# Editing a nanobody against YtkD

The target is the nucleoside triphosphatase YtkD from Brockia lithotrophica.

Target sequence: MYPHTFSDRLGNRIELVWEESGKGLPPEAPTDVLVVPQLGRGLVFTRHRTRGIELPGGKIHPGEPPLLAAAREAYEEAGISFRALRRIGAYRIRAPEGTLLHVKIVFWGEVDALLPFPAASDGLEALVYPEPPSPPLPVPPFSPYLGDDLYAHILTYGRKKGWLPP

Starting nanobody, numbered sequentially along the chain: EVQLVESGGGLVQPGGSLRLSCAASGSNLSDNLVAWYRQAPGKGRELVAGIDGGSGSPYADSVKGRFTISRDNAKNTLYLQMNSLRPEDTAVYYCAFFDEDPEEGIVLFYWGQGTLVTVSS

Here is the predicted structure of the unmutated complex.
């Protein structure tokens, strides 16, 4: 099964692979995580003051297992506590000239609770969408960095797995 | 069924020490990611320290050099040695077990009931 390849808004090449594709995850060390937090029939997003609404994620700390990075980022950005996490895939971000910029592990999470997190944090807010918003996502308020192609692939994957309703 | 039972919490003066224990049953801790979390009043659960099966033991910056996580695989028990305790360490401490389901690759989160640590003059 071949990876999905598309461009982001900045002209970077996105090379997405699902874990069950038979190719396995990228061999490069992961640099970041992206989390798809499912609550009931919907998804939980975070709103950044400057970037807009996006899925939780961020850099993996030195020595930090990607699973713990996913849980940490979702808590820090949206107050999310998970019942379960699944590693579902990864994507590489390449600059137009071919330089590998990021390797991001994608997790699908079953949200257990939305917990309070510091009110004084950088204007971050948890946003619950009772049903996943449909692509194309309006910009604003959504982050241009979320990317409609990436998000659409994520929704398709969740629907194929039976985690999201058709 | 996985069960996690924490013990060792209590009231301690600033600068004191406590050792928390988490006894596990229903699954083997040795092959899985395990961690201590804490929840202070008015806050969510934050990672304190973790052990994966291989490389690092991540620690929250606020506890580095003071807390040590360890695991006794023969006793199926996770420990947290807490030294130089401060009032801001006051929290309910939870043992967390991240059980990978070999069928689907899902990682299920199991939590203990928690043990209260109070650091007060």
């Amino acid at each position: 099964m071949y990876p999905h390849t598309f461009s982001d808004r900045l002209g970077n090449r996105i090379e997405l692979v699902w874990e069950e594709s038979g190719k396995g995850l990228p061999p490069e060390a992961p640099t970041d995580v992206l989390v798809v937090p499912q609550l009931g029939r919907g998804l939980v997003f975070t709103r950044h003051r400057t970037r807009g609404i996006e899925l939780p994620g961020g850099k993996i700390h030195p020595g930090e297992p990607p699973l713990l990075a996913a849980a940490r980022e979702a808590y820090e950005e949206a107050g999310i506590s998970f019942r379960a996490l699944r590693r579902i895939g990864a994507y590489r971000i390449r600059a137009p000239e071919g330089t590998l910029l990021h390797v991001k592990i994608v997790f699908w999470g079953e949200v257990d609770a939305l917990l309070p997190f510091p009110a004084a944090s950088d204007g971050l807010e948890a946003l619950v969408y009772p049903e996943p918003p449909s692509p194309p996502l309006p910009v604003p308020p959504f982050s241009p960095y979320l990317g409609d192609d990436l998000y659409a692939h994520i929704l398709t994957y969740g629907r194929k797995k039976g985690w999201l309703p058709p | 069924e996985v069960q996690l039972v924490e013990s060792g919490g209590g009231l301690v003066q600033p600068g004191g020490s406590l050792r928390l224990s988490c006894a596990a049953s229903g699954s083997n801790l040795s092959d899985n990611l395990v961690a201590w979390y804490r929840q202070a009043p008015g806050k969510g659960r934050e990672l304190v320290a973790g052990i994966d099966g291989g490389s690092g033991s991540p620690y929250a910056d606020s506890v580095k050099g003071r807390f040590t996580i360890s695991r006794d695989n023969a006793k199926n028990t996770l420990y947290l040695q807490m030294n130089s305790l401060r009032p801001e360490d006051t929290a309910v401490y939870y043992c967390a077990f991240f059980d990978e389901d070999p069928e689907e690759g899902i990682v299920l989160f199991y939590w203990g009931q928690g043990t209260l640590v109070t650091v007060s003059s």

All structures and effects on binding described here are computed, not measured.

## Candidate 1: p.Pro58Tyr

What does p.Pro58Tyr do in the binder's CDR2 loop?

Result: It gives a large predicted gain and becomes the current lead. Proline contacts only target Pro65. Tyrosine keeps that contact, packs against target Glu64 and hydrogen-bonds to target His61, so its longer reach and polar tip probably suit this loop.

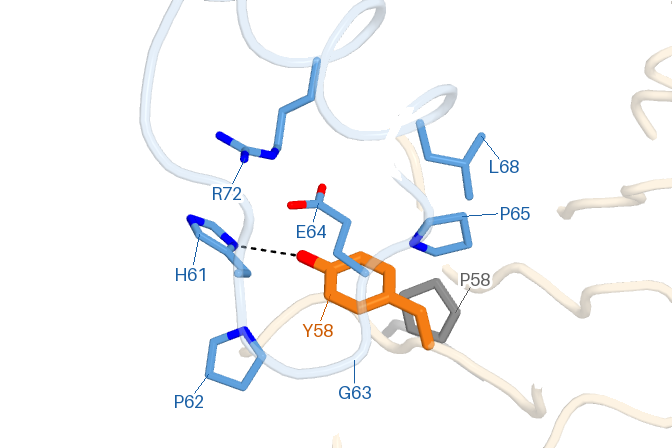
The p.Pro58Tyr edit (old side chain gray, new orange) beside target His61, Glu64 and Pro65 (blue). These views use one predicted model apiece and draw its polar contacts as dashes; the text goes by what most predictions agree on, which may be fewer bonds.

## Candidate 2: p.Leu108Tyr

How does p.Leu108Tyr fare in CDR3?

Result: It ranks far higher and is carried forward. Leucine only grazes target Arg83 and Ala84, whereas tyrosine's broader ring rests against Ala84. Elsewhere, binder Arg45 gains a backbone hydrogen bond to target Tyr75, and binder Phe109 reaches target Ala71.

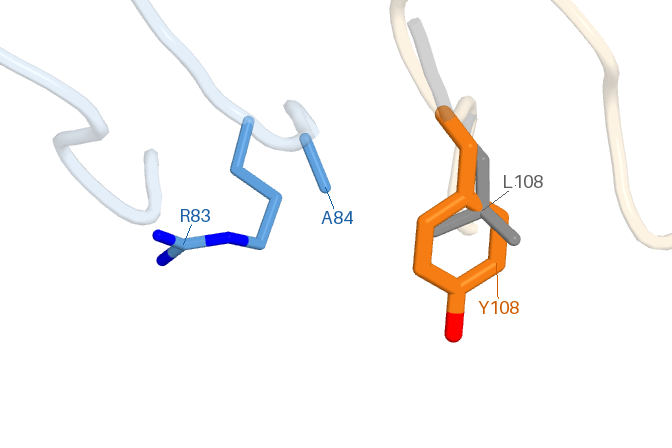
The p.Leu108Tyr edit beside target Arg83 and Ala84.

## Candidate 3: p.Leu33Met, p.Tyr58Trp, p.Phe98Tyr

What follows from p.Leu33Met, p.Tyr58Trp and p.Phe98Tyr, one in each CDR?

Result: A large loss is predicted, so the current lead stays. Binder Met33 adds target Pro65, but Trp58 loses the hydrogen bond and retains only target Glu64, while binder Tyr98 gives up target Leu67. No single edit can be blamed.

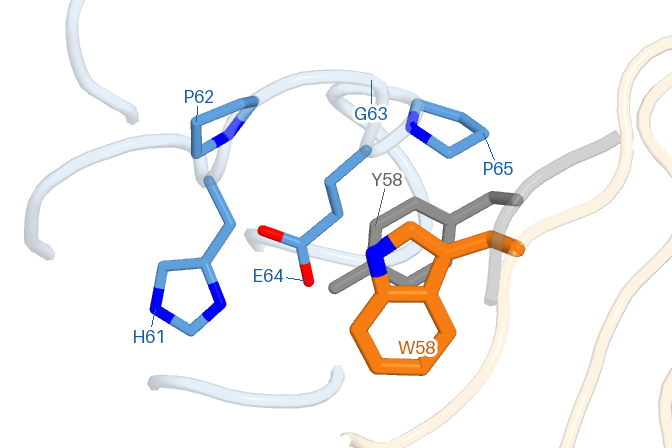
The p.Tyr58Trp edit beside target His61 through Pro65.

## Candidate 4: p.Phe98Asn, p.Tyr108Ile, p.Phe109Tyr

Do the CDR3 edits p.Phe98Asn, p.Tyr108Ile and p.Phe109Tyr help or hurt?

Result: They are expected to hurt greatly and are dropped. In the current lead, these positions cover target Leu67, Leu68, Ala71 and the Phe82 to Leu85 strand. The edited binder cannot be placed reliably, so its contacts are unknown.

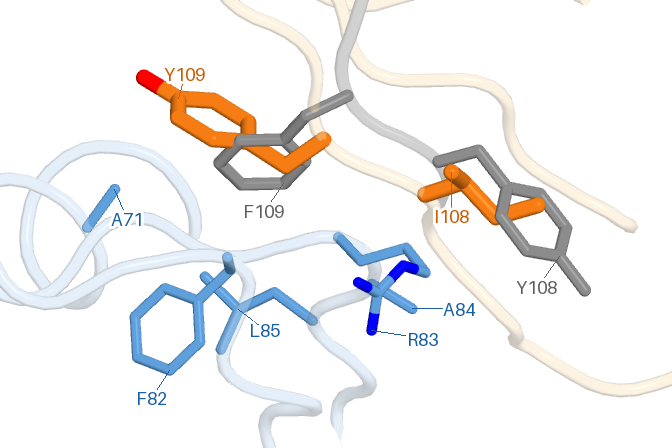
The p.Phe109Tyr and p.Tyr108Ile edits beside target Ala71 and Phe82 through Leu85.

## Candidate 5: p.Leu33Arg, p.Gly105Ala, p.Phe109Tyr

Where does p.Leu33Arg in CDR1 rank when joined by p.Gly105Ala and p.Phe109Tyr in CDR3?

Result: The combination ranks far lower than the current lead, again without a dependable placement. Binder Gly105 hardly meets the target, but Leu33 lies against target Leu67 and Leu68. A charge may suit those leucines poorly, though that edit is not isolated.

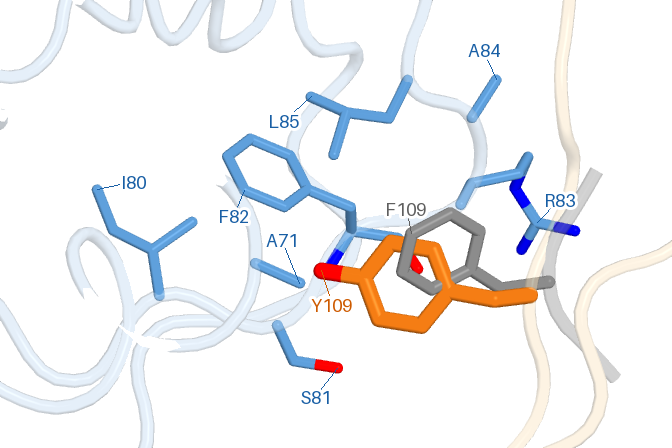
The p.Phe109Tyr edit beside target Ala71 and Ile80 through Leu85.

## Candidate 6: p.Val34Leu, p.Val107Asn, p.Phe109Ile

What happens with p.Val34Leu in CDR1 plus p.Val107Asn and p.Phe109Ile in CDR3?

Result: Together they are predicted to stabilize the complex, and all three enter the current lead. Binder position 34 has no consistent target contact before or after. Asn107, like valine, touches target Leu67 and pairs backbones with target Leu85. Binder Ile109 covers less than phenylalanine, but keeps target Phe82, Leu85 and the backbone bond to Arg83.

Elsewhere, binder Leu33 gains target Pro65, binder Ala35 gains target Leu68, and binder Glu104 forms a backbone hydrogen bond to target Arg86. The interface may settle more snugly, but this candidate cannot apportion the credit.

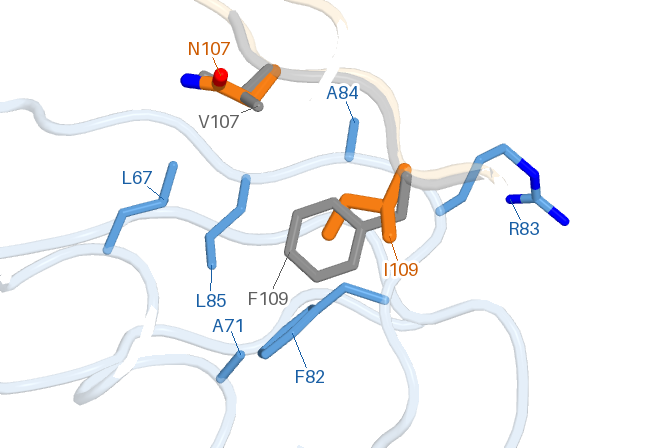
The p.Phe109Ile and p.Val107Asn edits beside target Leu67, Phe82, Arg83 and Leu85.

## Candidate 7: p.Gly50Phe, p.Asn107Trp, p.Tyr108Leu

What is the effect of p.Gly50Phe in CDR2 with p.Asn107Trp and p.Tyr108Leu in CDR3?

Result: The set brings a large predicted loss and is discarded. Binder Phe50 gains packing against target Pro65 and Leu68, and binder Trp107 reaches target Arg87. However, binder Leu108 only brushes the strand, and binder Leu33 and Ala35 lose target Leu67 and Leu68, respectively. The added bulk may displace existing packing.

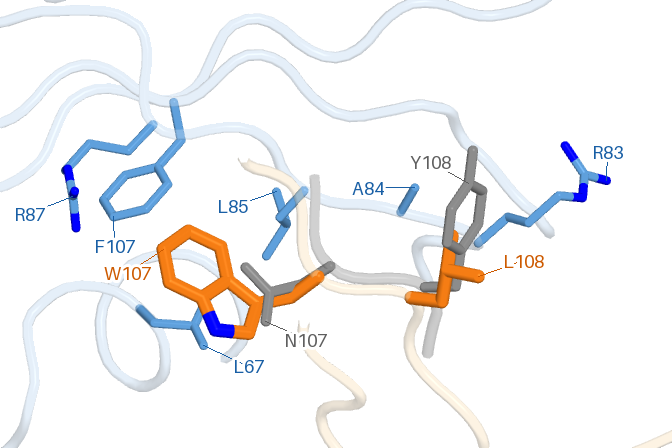
The p.Asn107Trp and p.Tyr108Leu edits beside target Leu67, Ala84, Leu85 and Arg87.

## Candidate 8: p.Phe98Asp

How does p.Phe98Asp in CDR3 compare with the current lead?

Result: It ranks far lower. Phenylalanine covers target Leu67 and Leu68, while aspartate yields no trustworthy arrangement of the complex. Burying a charge against this hydrophobic helix is probably costly.

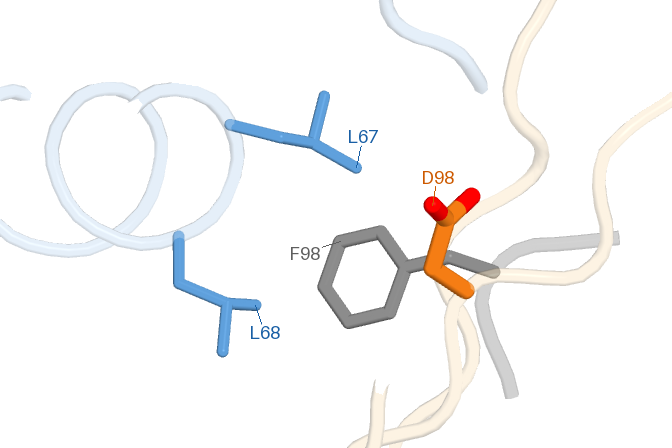
The p.Phe98Asp edit beside target Leu67 and Leu68.

## Candidate 9: p.Leu33Trp, p.Tyr58Phe, p.Tyr108Lys

What do p.Leu33Trp, p.Tyr58Phe and p.Tyr108Lys do across the three CDRs?

Result: They are predicted to destabilize the complex severely and are not kept. Binder Trp33 loses both target leucines, Phe58 lacks the hydroxyl to bond with target His61, and binder Lys108 scarcely reaches target Ala84. The binder also shifts, and its Glu104 loses a salt bridge with target Arg86. The edits' effects cannot be separated.

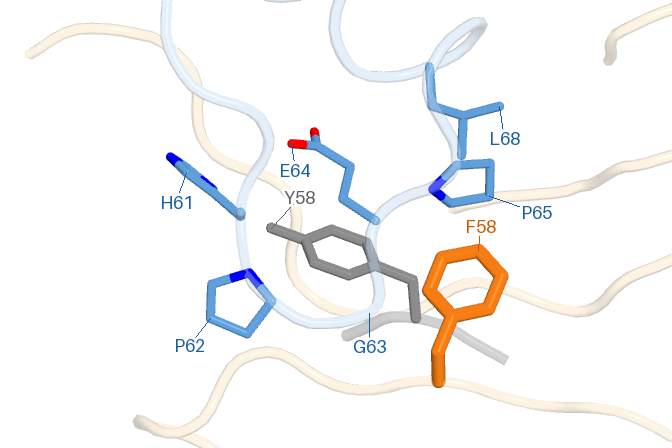
The p.Tyr58Phe edit beside target His61, Pro65 and Leu68.

## Candidate 10: p.Phe98Leu

Does p.Phe98Leu in CDR3 help or hurt?

Result: It is expected to hurt greatly, and the current lead stands. Leucine still touches target Leu67 and Leu68, but binder Ala35 loses target Leu68. Hydrophobicity alone seems insufficient at this position.

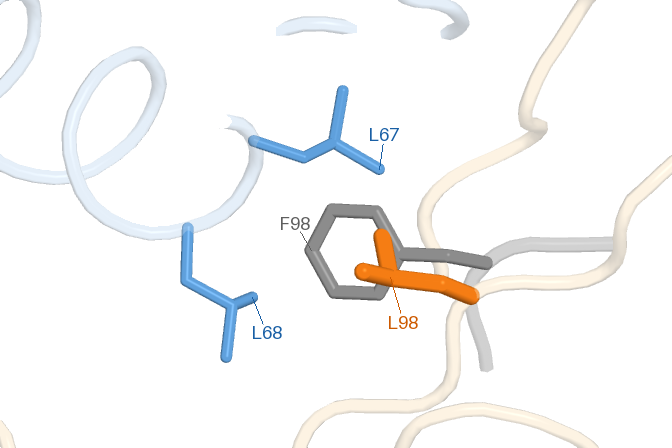
The p.Phe98Leu edit beside target Leu67 and Leu68.

## Candidate 11: p.Phe98Met

What about p.Phe98Met at the same site?

Result: Another large predicted loss leaves phenylalanine in place. Methionine reaches both target leucines, yet binder Arg45 loses its bond to target Tyr75 and binder Tyr58 loses target Pro65. A rigid, nonpolar ring may seat the whole binder better.

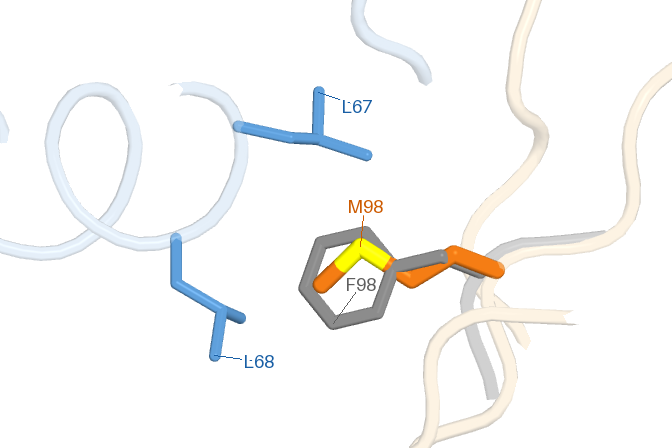
The p.Phe98Met edit beside target Leu67 and Leu68.

## Candidate 12: p.Ala35Arg

Where does p.Ala35Arg in CDR1 rank?

Result: It ranks far lower than the current lead. Alanine tucks against target Leu68, and with arginine the binder's placement becomes uncertain. This spot probably cannot accommodate a long, charged side chain.

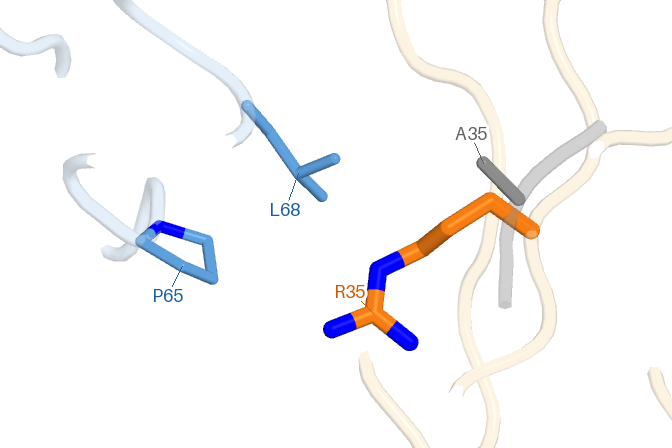
The p.Ala35Arg edit beside target Pro65 and Leu68.

## Candidate 13: p.Asn107Met

How does p.Asn107Met in CDR3 affect the complex?

Result: It is predicted to destabilize it strongly and is set aside. Methionine preserves the contact with target Leu67 and the backbone bond to target Leu85, so local contacts do not explain the drop. Binder Glu104 loses its salt bridge, which may contribute.

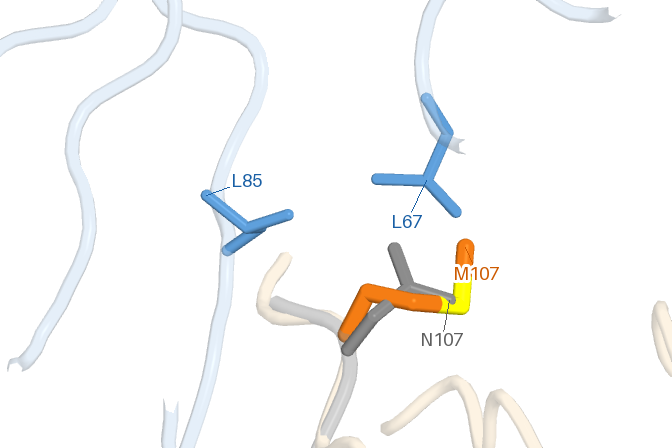
The p.Asn107Met edit beside target Leu67 and Leu85.

## Candidate 14: p.Asn107Val

What happens when p.Asn107Val restores the starting residue?

Result: The predicted loss is large, so asparagine stays. Local contacts persist, but binder Ala35 loses target Leu68, binder Tyr58 loses target Pro65, and the salt bridge disappears. This reversal suggests that Asn107 contributes to candidate 6's gain.

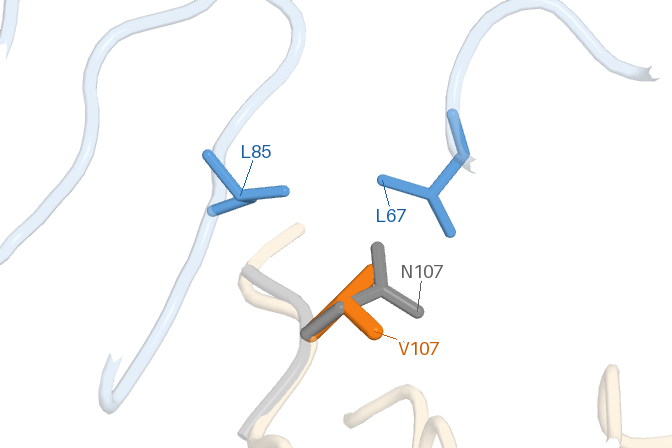
The p.Asn107Val edit beside target Leu67 and Leu85.

## Candidate 15: p.Asn107Ser

How does the shorter side chain of p.Asn107Ser fare?

Result: It ranks lower and is not adopted. Serine keeps the backbone bond but misses target Leu67, and binder Ala35 and Tyr58 again lose packing. The setback is milder than with methionine or valine, suggesting that polarity matters alongside reach.

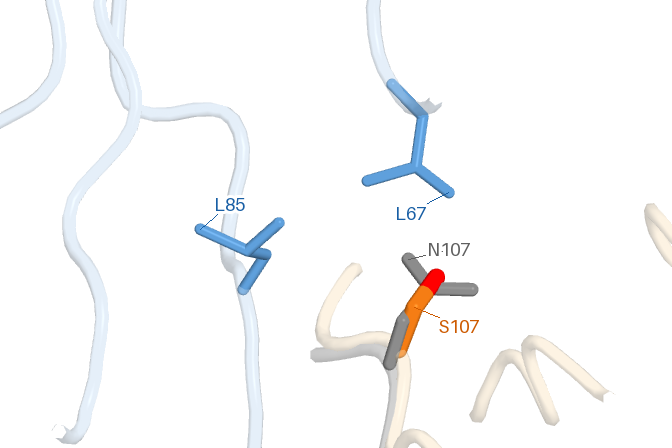
The p.Asn107Ser edit beside target Leu67 and Leu85.

## Candidate 16: p.Glu104Ile

What does p.Glu104Ile do in CDR3?

Result: It is expected to hurt greatly, so glutamate is retained. Glutamate holds target Arg86 through a salt bridge and a backbone hydrogen bond, whereas isoleucine only skims it. Charge pairing probably anchors this part of the loop.

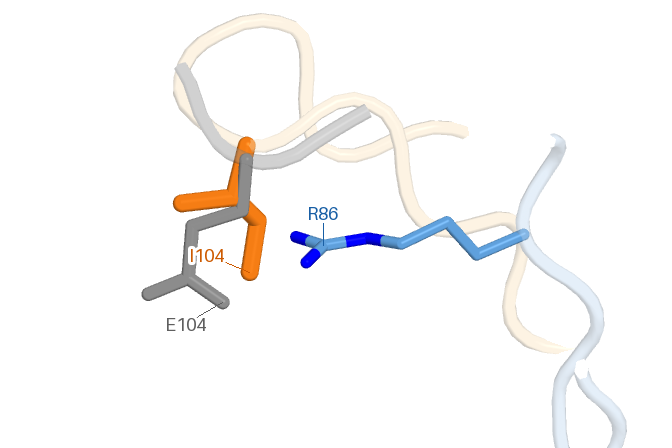
The p.Glu104Ile edit beside target Arg86.

## Candidate 17: p.Ile109Tyr

Is p.Ile109Tyr in CDR3 a gain or a loss?

Result: It is a large predicted loss against the current lead. Tyrosine keeps target Phe82 and the backbone bond to Arg83 but trades target Leu85 for Ala71, while binder Tyr58 loses target Pro65. Earlier leads accommodate phenylalanine here, so the hydroxyl may matter as well as bulk.

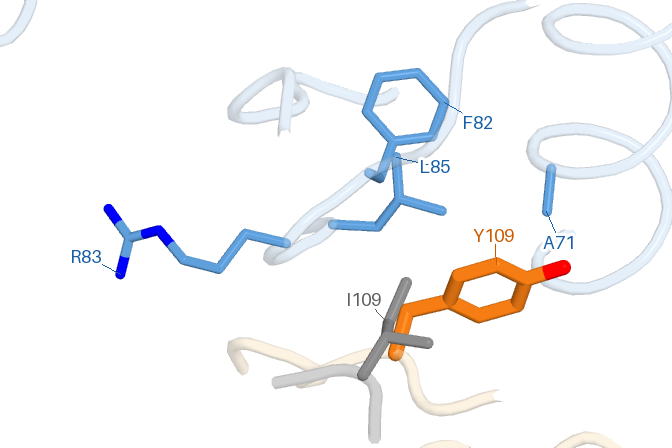
The p.Ile109Tyr edit beside target Ala71, Phe82, Arg83 and Leu85.

## The final design and what YtkD wants

Candidate 6 is the overall best and ranks far higher than the start. It carries p.Val34Leu, p.Pro58Tyr, p.Val107Asn, p.Leu108Tyr and p.Phe109Ile.

Final sequence: EVQLVESGGGLVQPGGSLRLSCAASGSNLSDNLLAWYRQAPGKGRELVAGIDGGSGSYYADSVKGRFTISRDNAKNTLYLQMNSLRPEDTAVYYCAFFDEDPEEGINYIYWGQGTLVTVSS

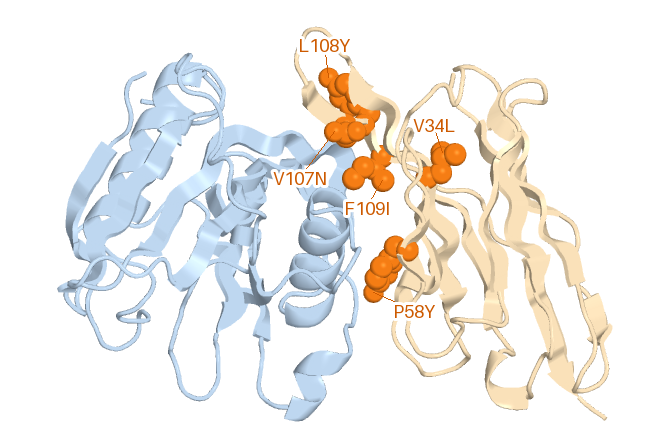
The final complex, with the target pale blue, the binder pale orange and side chains that differ from the start as orange spheres.

The predictions favor nonpolar packing around target Leu67 and Leu68, supplied by binder Leu33, a small Ala35, framework Leu47 and Phe98, which no tested replacement matches. Polar contacts complete the site: binder Tyr58 with target His61, binder Glu104 with target Arg86, and binder Arg45 with target Tyr75.

Along the target strand, they favor backbone pairing through a polar, medium-sized Asn107 and a nonpolar Ile109 in the binder, with its Ile106 and aromatic Tyr108 against target Ala84.

They disfavor charges facing the target leucines, hydrophobic residues at binder positions 104 and 107, and tyrosine at 109. Extra contacts are no guarantee of a predicted gain when established ones are lost elsewhere.